A nanobody against a MerR-type helix-turn-helix domain

The site posed a problem of grip: it was a mostly helical surface where alanines, valines and leucines lay among scattered polar groups, and covering the former risked burying the latter without hydrogen-bond partners. It belonged to an HTH merR-type domain-containing protein from Actinomycetes. All structures and effects on binding were computed from a model of the interface, and none was measured.

Target sequence: MVAMLRIGELATYVGVTTRTVRFYHQQGLLDEPQRNTTGYRLYDGEAVLRLSRVVALASAGVPLARVHELLDASQE

Starting nanobody: QVQLQESGGGLVQPGGSLRLSCAASGRIDDGYYSSWFRQAPGKEREFVATAIWIFDMTFYADSVQGRFTVSRDNAKNTVYLQMNSLKPEDTAVYYCAIGRVTSPSPSDRYWGQGTQVTVSS

Modelled complex:
Amino acid sequence: MVAMLRIGELATYVGVTTRTVRFYHQQGLLDEPQRNTTGYRLYDGEAVLRLSRVVALASAGVPLARVHELLDASQE
Amino acid sequence: QVQLQESGGGLVQPGGSLRLSCAASGRIDDGYYSSWFRQAPGKEREFVATAIWIFDMTFYADSVQGRFTVSRDNAKNTVYLQMNSLKPEDTAVYYCAIGRVTSPSPSDRYWGQGTQVTVSS
């Protein structure tokens, strides 16, 4: 059973900052996750995988606009 | 702590091929990406290609898609860029860049000194 992560735990697990996670939300690169009863975002294993891929592509120098295309094209 | 040395550049006719090498001096595991950039005179450095080893992902700029291929030889700690069907507009200094997949800042990349590729008739 995969534990649900808060934004701080997600950022730590992937090795980035919460500022980076929020930036990628603003860019539309992360799906809007479930929220708990107090309104905090909860991230699952799919969110961890997606964030890891976004960070890797951005780190490698892929233009951010093209990251959307790559991640959507790699489904299935 | 990682030093990179590119080689394999040169003068080639249009339609020709070259293979660039990027030998790394430090430990490079799957937690690193390997990218290639290029810079023509008077232009900004531009992204060419990358491999993200841990995800088995590659990506190429539209201008080189289908003509260039990134690969590596782990025993030699070396990354390659195979360039086929070369065109005059591919003329540039080519740089390899290696960094941690979790470091999105360009300042965290290790860079080689570059190798000149000239494509002319």

Numbering ran sequentially along each chain, without an antibody scheme. Each variant was made from the template, the best design so far, and mutations always refer to the binder. Initially, the binder's CDR2 lay along target residues Ser52 to Ala60, while CDR1 and CDR3 hydrogen-bonded around target Ser59 and Ala60.

According to the prediction, Y33M+I52F made the binder far worse at holding the target. Binder Tyr33 in CDR1 had hydrogen-bonded to the target's Ser59 backbone, and Ile52 in CDR2 had covered target Ala56, Leu57 and Ala60. No reliable pose emerged, so the lost hydroxyl and the added ring could not be judged separately.

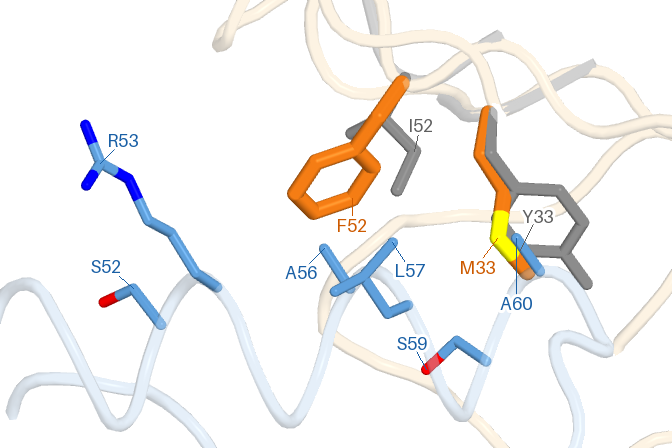
Y33M+I52F near target Ala56, Leu57, Ser59 and Ala60, with old side chains gray, new ones orange and target residues blue. Throughout, dashed lines are the polar contacts of just the one model drawn; the text goes by what most predictions agree on, which may be fewer bonds.

S35G was a predicted setback. Binder Ser35 in CDR1 had hydrogen-bonded to the target's Ala60 backbone. Glycine has no hydroxyl and loosens the chain, and either might explain why no dependable pose was found.

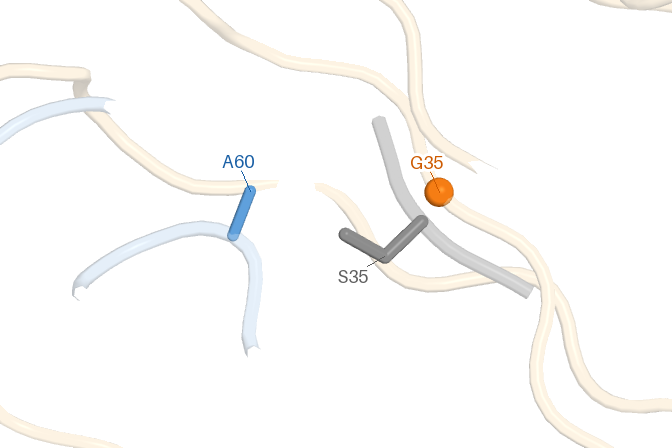
S35G beside target Ala60.

The F59I+T102N variant was expected to gain affinity and became the template. In CDR2, Ile59 kept the phenylalanine's contacts with target Val62 and Leu70, exchanging Arg66 for Leu57, a plausible partner for an aliphatic side chain. In CDR3, Asn102 only grazed the target, as threonine had.

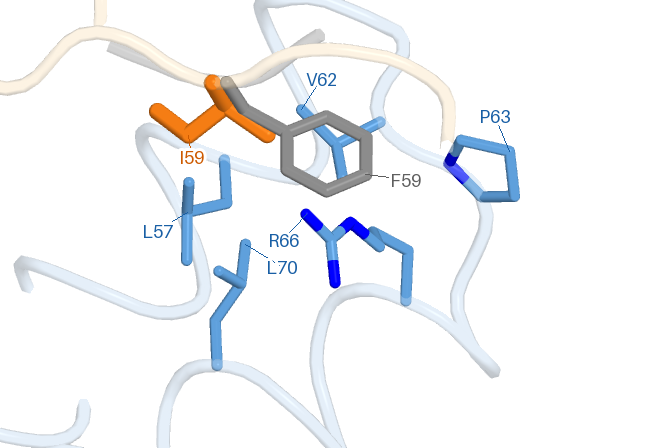
F59I among target Leu57, Val62, Arg66 and Leu70.

With S103R+P104S swapped in, the modelled binder ended up weaker. Arg103 kept the backbone hydrogen bond to target Ser59, and position 104 remained marginal, but binder Val101 lost its own bond to Ser59. Removing the proline may have loosened CDR3.

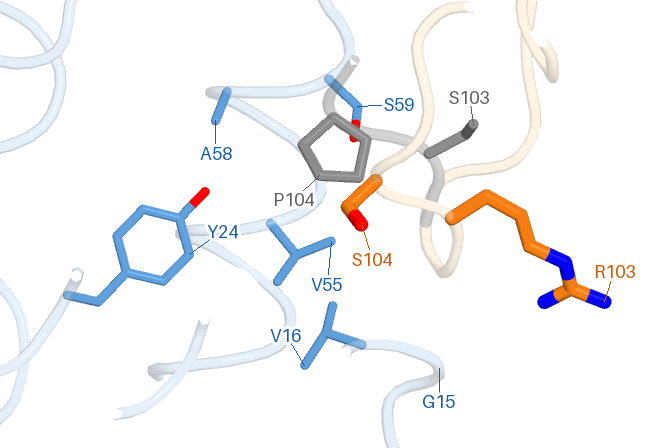
S103R+P104S near target Gly15, Val16, Ala58 and Ser59.

Predicted affinity after I52A+F55I+P104I was sharply reduced, and the complex could not be placed reliably. Binder Ile52 and Phe55 had together covered the target helix from Ser52 to Ala60. Shrinking both probably left gaps, although the CDR3 mutation could also have contributed.

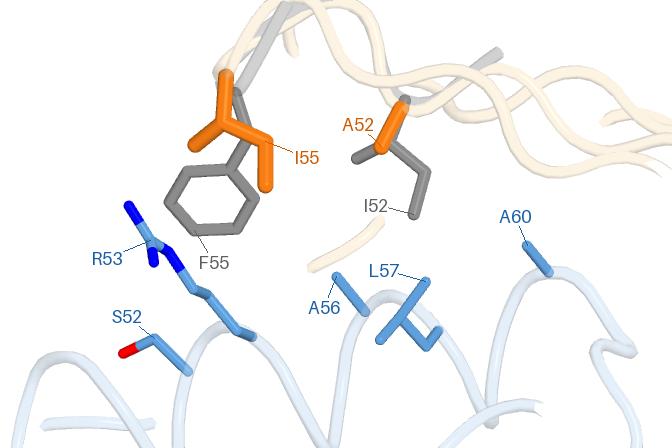
I52A and F55I against target Ser52, Arg53, Ala56, Leu57 and Ala60.

The prediction had V101A holding the target better, and it was carried forward. Alanine kept the packing on target Ala56 and the backbone hydrogen bonds to Ala56 and Ser59, so valine's extra methyls seemed dispensable. Binder Phe55 lost contact with target Arg53; the contacts did not explain the gain.

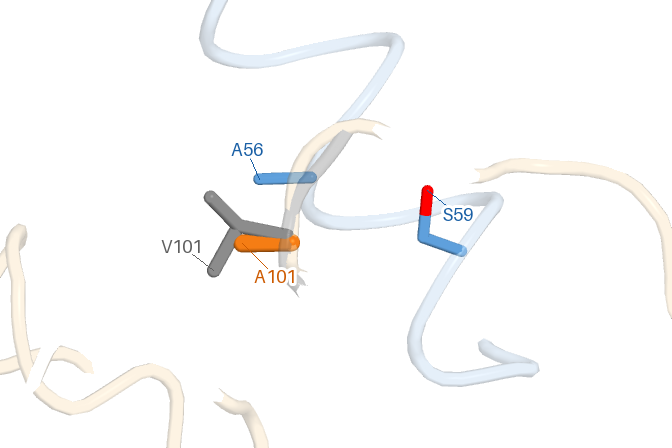
V101A beside target Ala56 and Ser59.

Y33V+I52L+F55M was a computed improvement and became the template, with a shifted pose. Val33 gave up tyrosine's hydrogen bond but added target Ala56 to its packing on Ser59 and Ala60. Leu52 moved onto target Ser52, Val55 and Ala56, and Met55 reached target Tyr13 and Val14. Binder Ser35 now packed on target Ala60 instead of hydrogen-bonding, and framework Phe37 met Ala60 and Val62. Replacing two rings may have let the surfaces nest differently, but no single mutation could be credited.

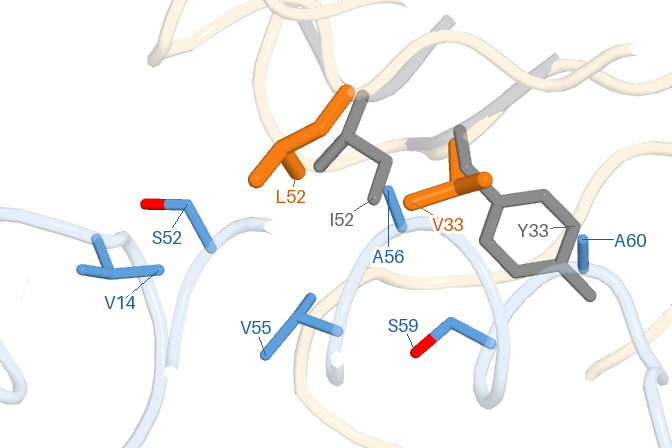
Y33V and I52L near target Ser52, Val55, Ala56, Ser59 and Ala60.

The L52M+I54T+M57Y variant was expected to lose much affinity and yielded no trustworthy pose. Binder Leu52 had lain on the target helix, Ile54 on target Val14, and Met57 on target Ser52 and Arg53. Changing the shape and polarity of this nonpolar CDR2 face probably spoiled its fit.

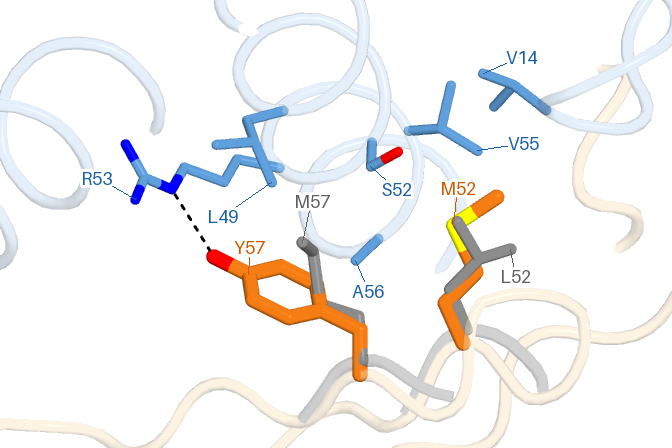
L52M and M57Y near target Val14, Ser52, Arg53, Val55 and Ala56.

Swapping in T50I gave a weaker binder in the model. Thr50 in CDR2 had packed on target Ala56 and Leu57 and hydrogen-bonded to the Ala56 backbone. Isoleucine added contact with target Ala60 but could not make that bond, which apparently mattered more. Binder Ser35 also lost its packing on Ala60, and binder Asn102 a backbone bond to target Thr20.

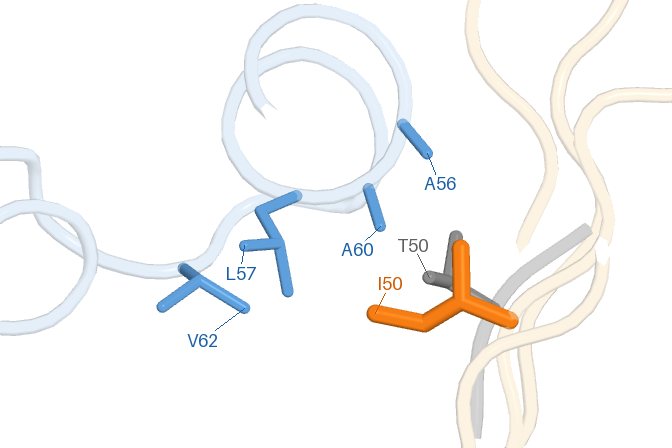
T50I against target Ala56, Leu57 and Ala60.

Computed affinity after I59F fell steeply. Binder Ile59 had by now been resting on target Arg53 and Leu57. The restored ring met Leu57, Leu70 and Leu71, the pose shifted, and binder Phe37 left target Ala60 and Val62. Phenylalanine seemed to find hydrophobic partners at the expense of the wider fit.

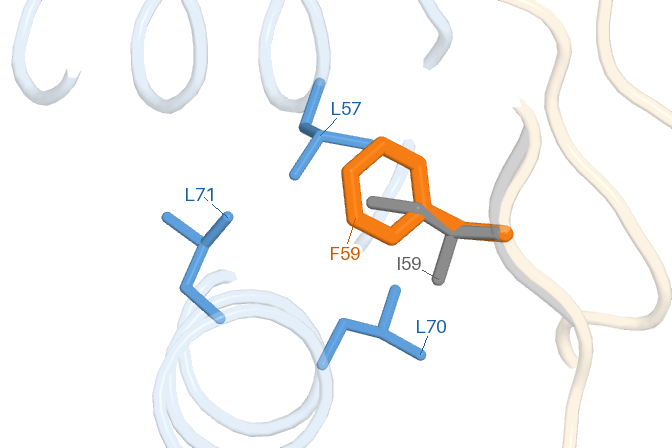
I59F near target Leu57, Leu70 and Leu71.

According to the prediction, I59E+S103T made the hold on the target far worse, leaving the pose unresolved. Binder Ser103 had hardly touched the target, making position 59 the likelier cause. Glutamate might have paired with target Arg53, but would also have put a charge against Leu57.

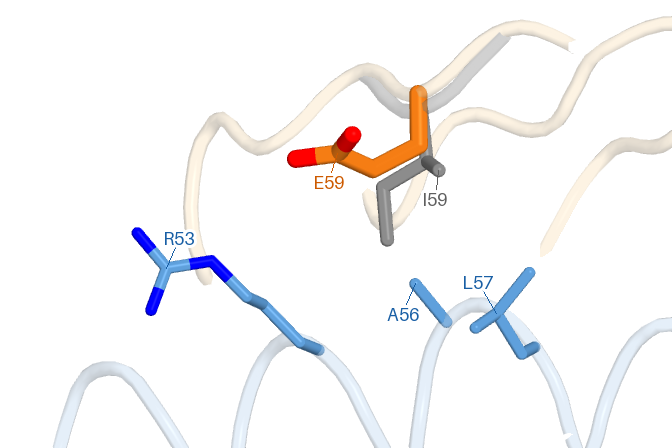
I59E near target Arg53, Ala56 and Leu57.

I59R+S103N+R109L was a large predicted setback, again without a settled pose. Arg59 would have brought positive charge to target Arg53 and Leu57. In CDR3, Leu109 could not reproduce arginine's hydrogen bonds to the target backbone at Ala58, Ser59 and Ala60. Either change might have sufficed.

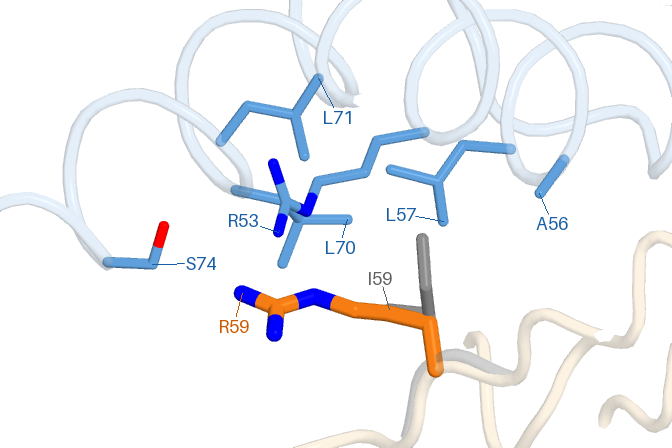
I59R near target Arg53, Leu57, Leu70 and Leu71.

The T50M+I54Y variant was expected to lose considerable affinity. Met50 kept the packing on target Ala56 and Leu57 but, like isoleucine, lacked threonine's hydrogen bond. Tyr54 lost isoleucine's contact with target Val14. Binder Val33 and Leu52 also shed helix contacts, which new hydrogen bonds from binder Ser35 and Ser103 apparently did not offset.

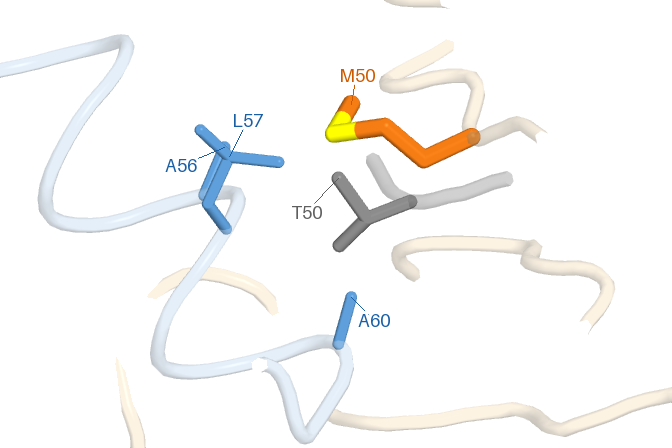
T50M against target Ala56, Leu57 and Ala60.

With M55F+N102S+S103R, the binder ended up far weaker in the prediction, and no pose was convincing. In the template, binder Asn102 packed on target Val16 and Thr17 and hydrogen-bonded to Thr17 and Thr20. Serine may have been too short for this, and a rigid Phe55 may have fitted target Tyr13 and Val14 less well than methionine.

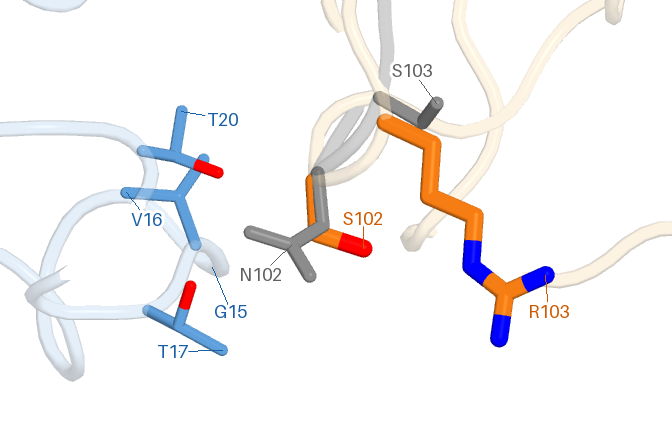
N102S and S103R near target Gly15, Val16, Thr17 and Thr20.

Modelled affinity after I59H+N102P was greatly reduced, with no clear placement of the binder. Histidine would have set a polar ring against target Leu57. Proline lacks both a side-chain amide and a backbone NH, so it could hardly have maintained asparagine's bonds to target Thr17 and Thr20.

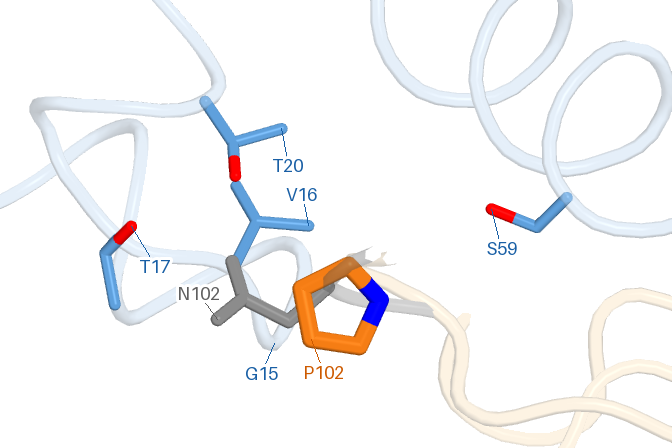
N102P near target Val16, Thr17 and Thr20.

The prediction showed V33S+L52I holding the target far less well. Ser33 kept only target Ala60 of valine's partners, and Ile52 returned to target Ala56, Leu57 and Ala60, its starting contacts. The pose moved, and binder Phe37 lost target Ala60 and Val62. This suggested that Val33, Leu52 or both supported the template's pose.

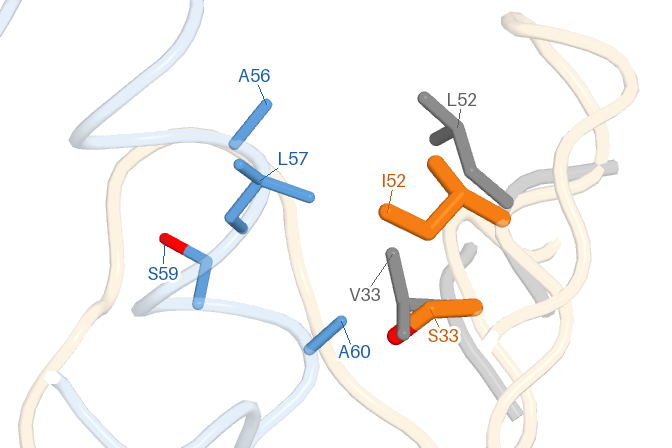
V33S+L52I against target Ala56, Leu57, Ser59 and Ala60.

G31R+R100P was a predicted improvement and was kept. Arg31 in CDR1 just brushed target Gly15, where glycine had made no lasting contact. Pro100 in CDR3 lost arginine's backbone bond to target Ser59, but binder Ser103 gained one, and binder Pro104 settled on target Ala58. Proline may have stiffened the loop helpfully, though it was not tried alone.

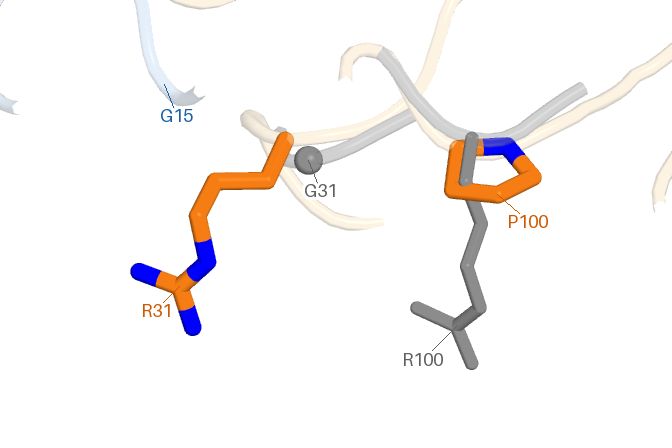
G31R+R100P with target Gly15.

The best design overall thus carried G31R+Y33V+I52L+F55M+F59I+R100P+V101A+T102N. It was predicted to bind far better than the start, with a confidently modelled interface.

Final nanobody: QVQLQESGGGLVQPGGSLRLSCAASGRIDDRYVSSWFRQAPGKEREFVATALWIMDMTIYADSVQGRFTVSRDNAKNTVYLQMNSLKPEDTAVYYCAIGPANSPSPSDRYWGQGTQVTVSS

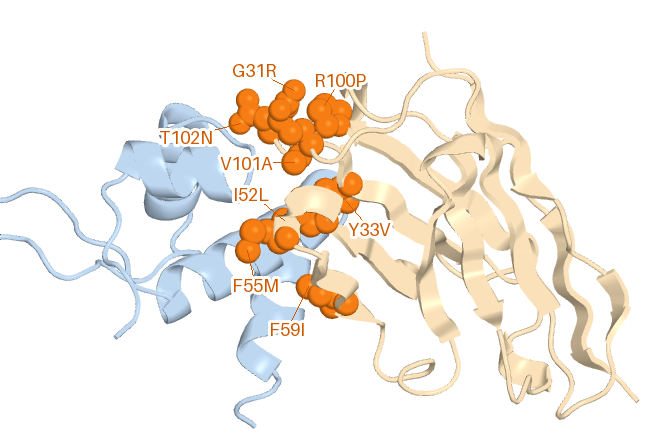
The final complex, with target pale blue, binder pale orange and side chains that differ from the start as orange spheres.

The predictions favored covering the target's Ser52 to Ala60 helix with moderately sized nonpolar side chains: binder Val33, Leu52, Met57 and Ile59. Binder Ile54 and Met55 extended that surface to target Val14, and framework Phe37 and Phe47 covered Val62. The favored polar groups had specific partners: binder Thr50 at the target's Ala56 backbone, Asn102 at target Thr17 and Thr20, and Arg109 at the target's Ser59 backbone. Serine was preferred to glycine at binder position 35, and alanine to valine at 101, in a CDR3 whose backbone bonded to target Ser59.

The clearest things to avoid, in these predictions, were phenylalanine at binder position 59 and loss of the hydroxyl at 50. Charged or polar residues at 59, polar replacements at 33 and 54, and shortening or removing the side-chain amide at 102 also fared poorly, but only alongside other mutations, so those warnings were less certain.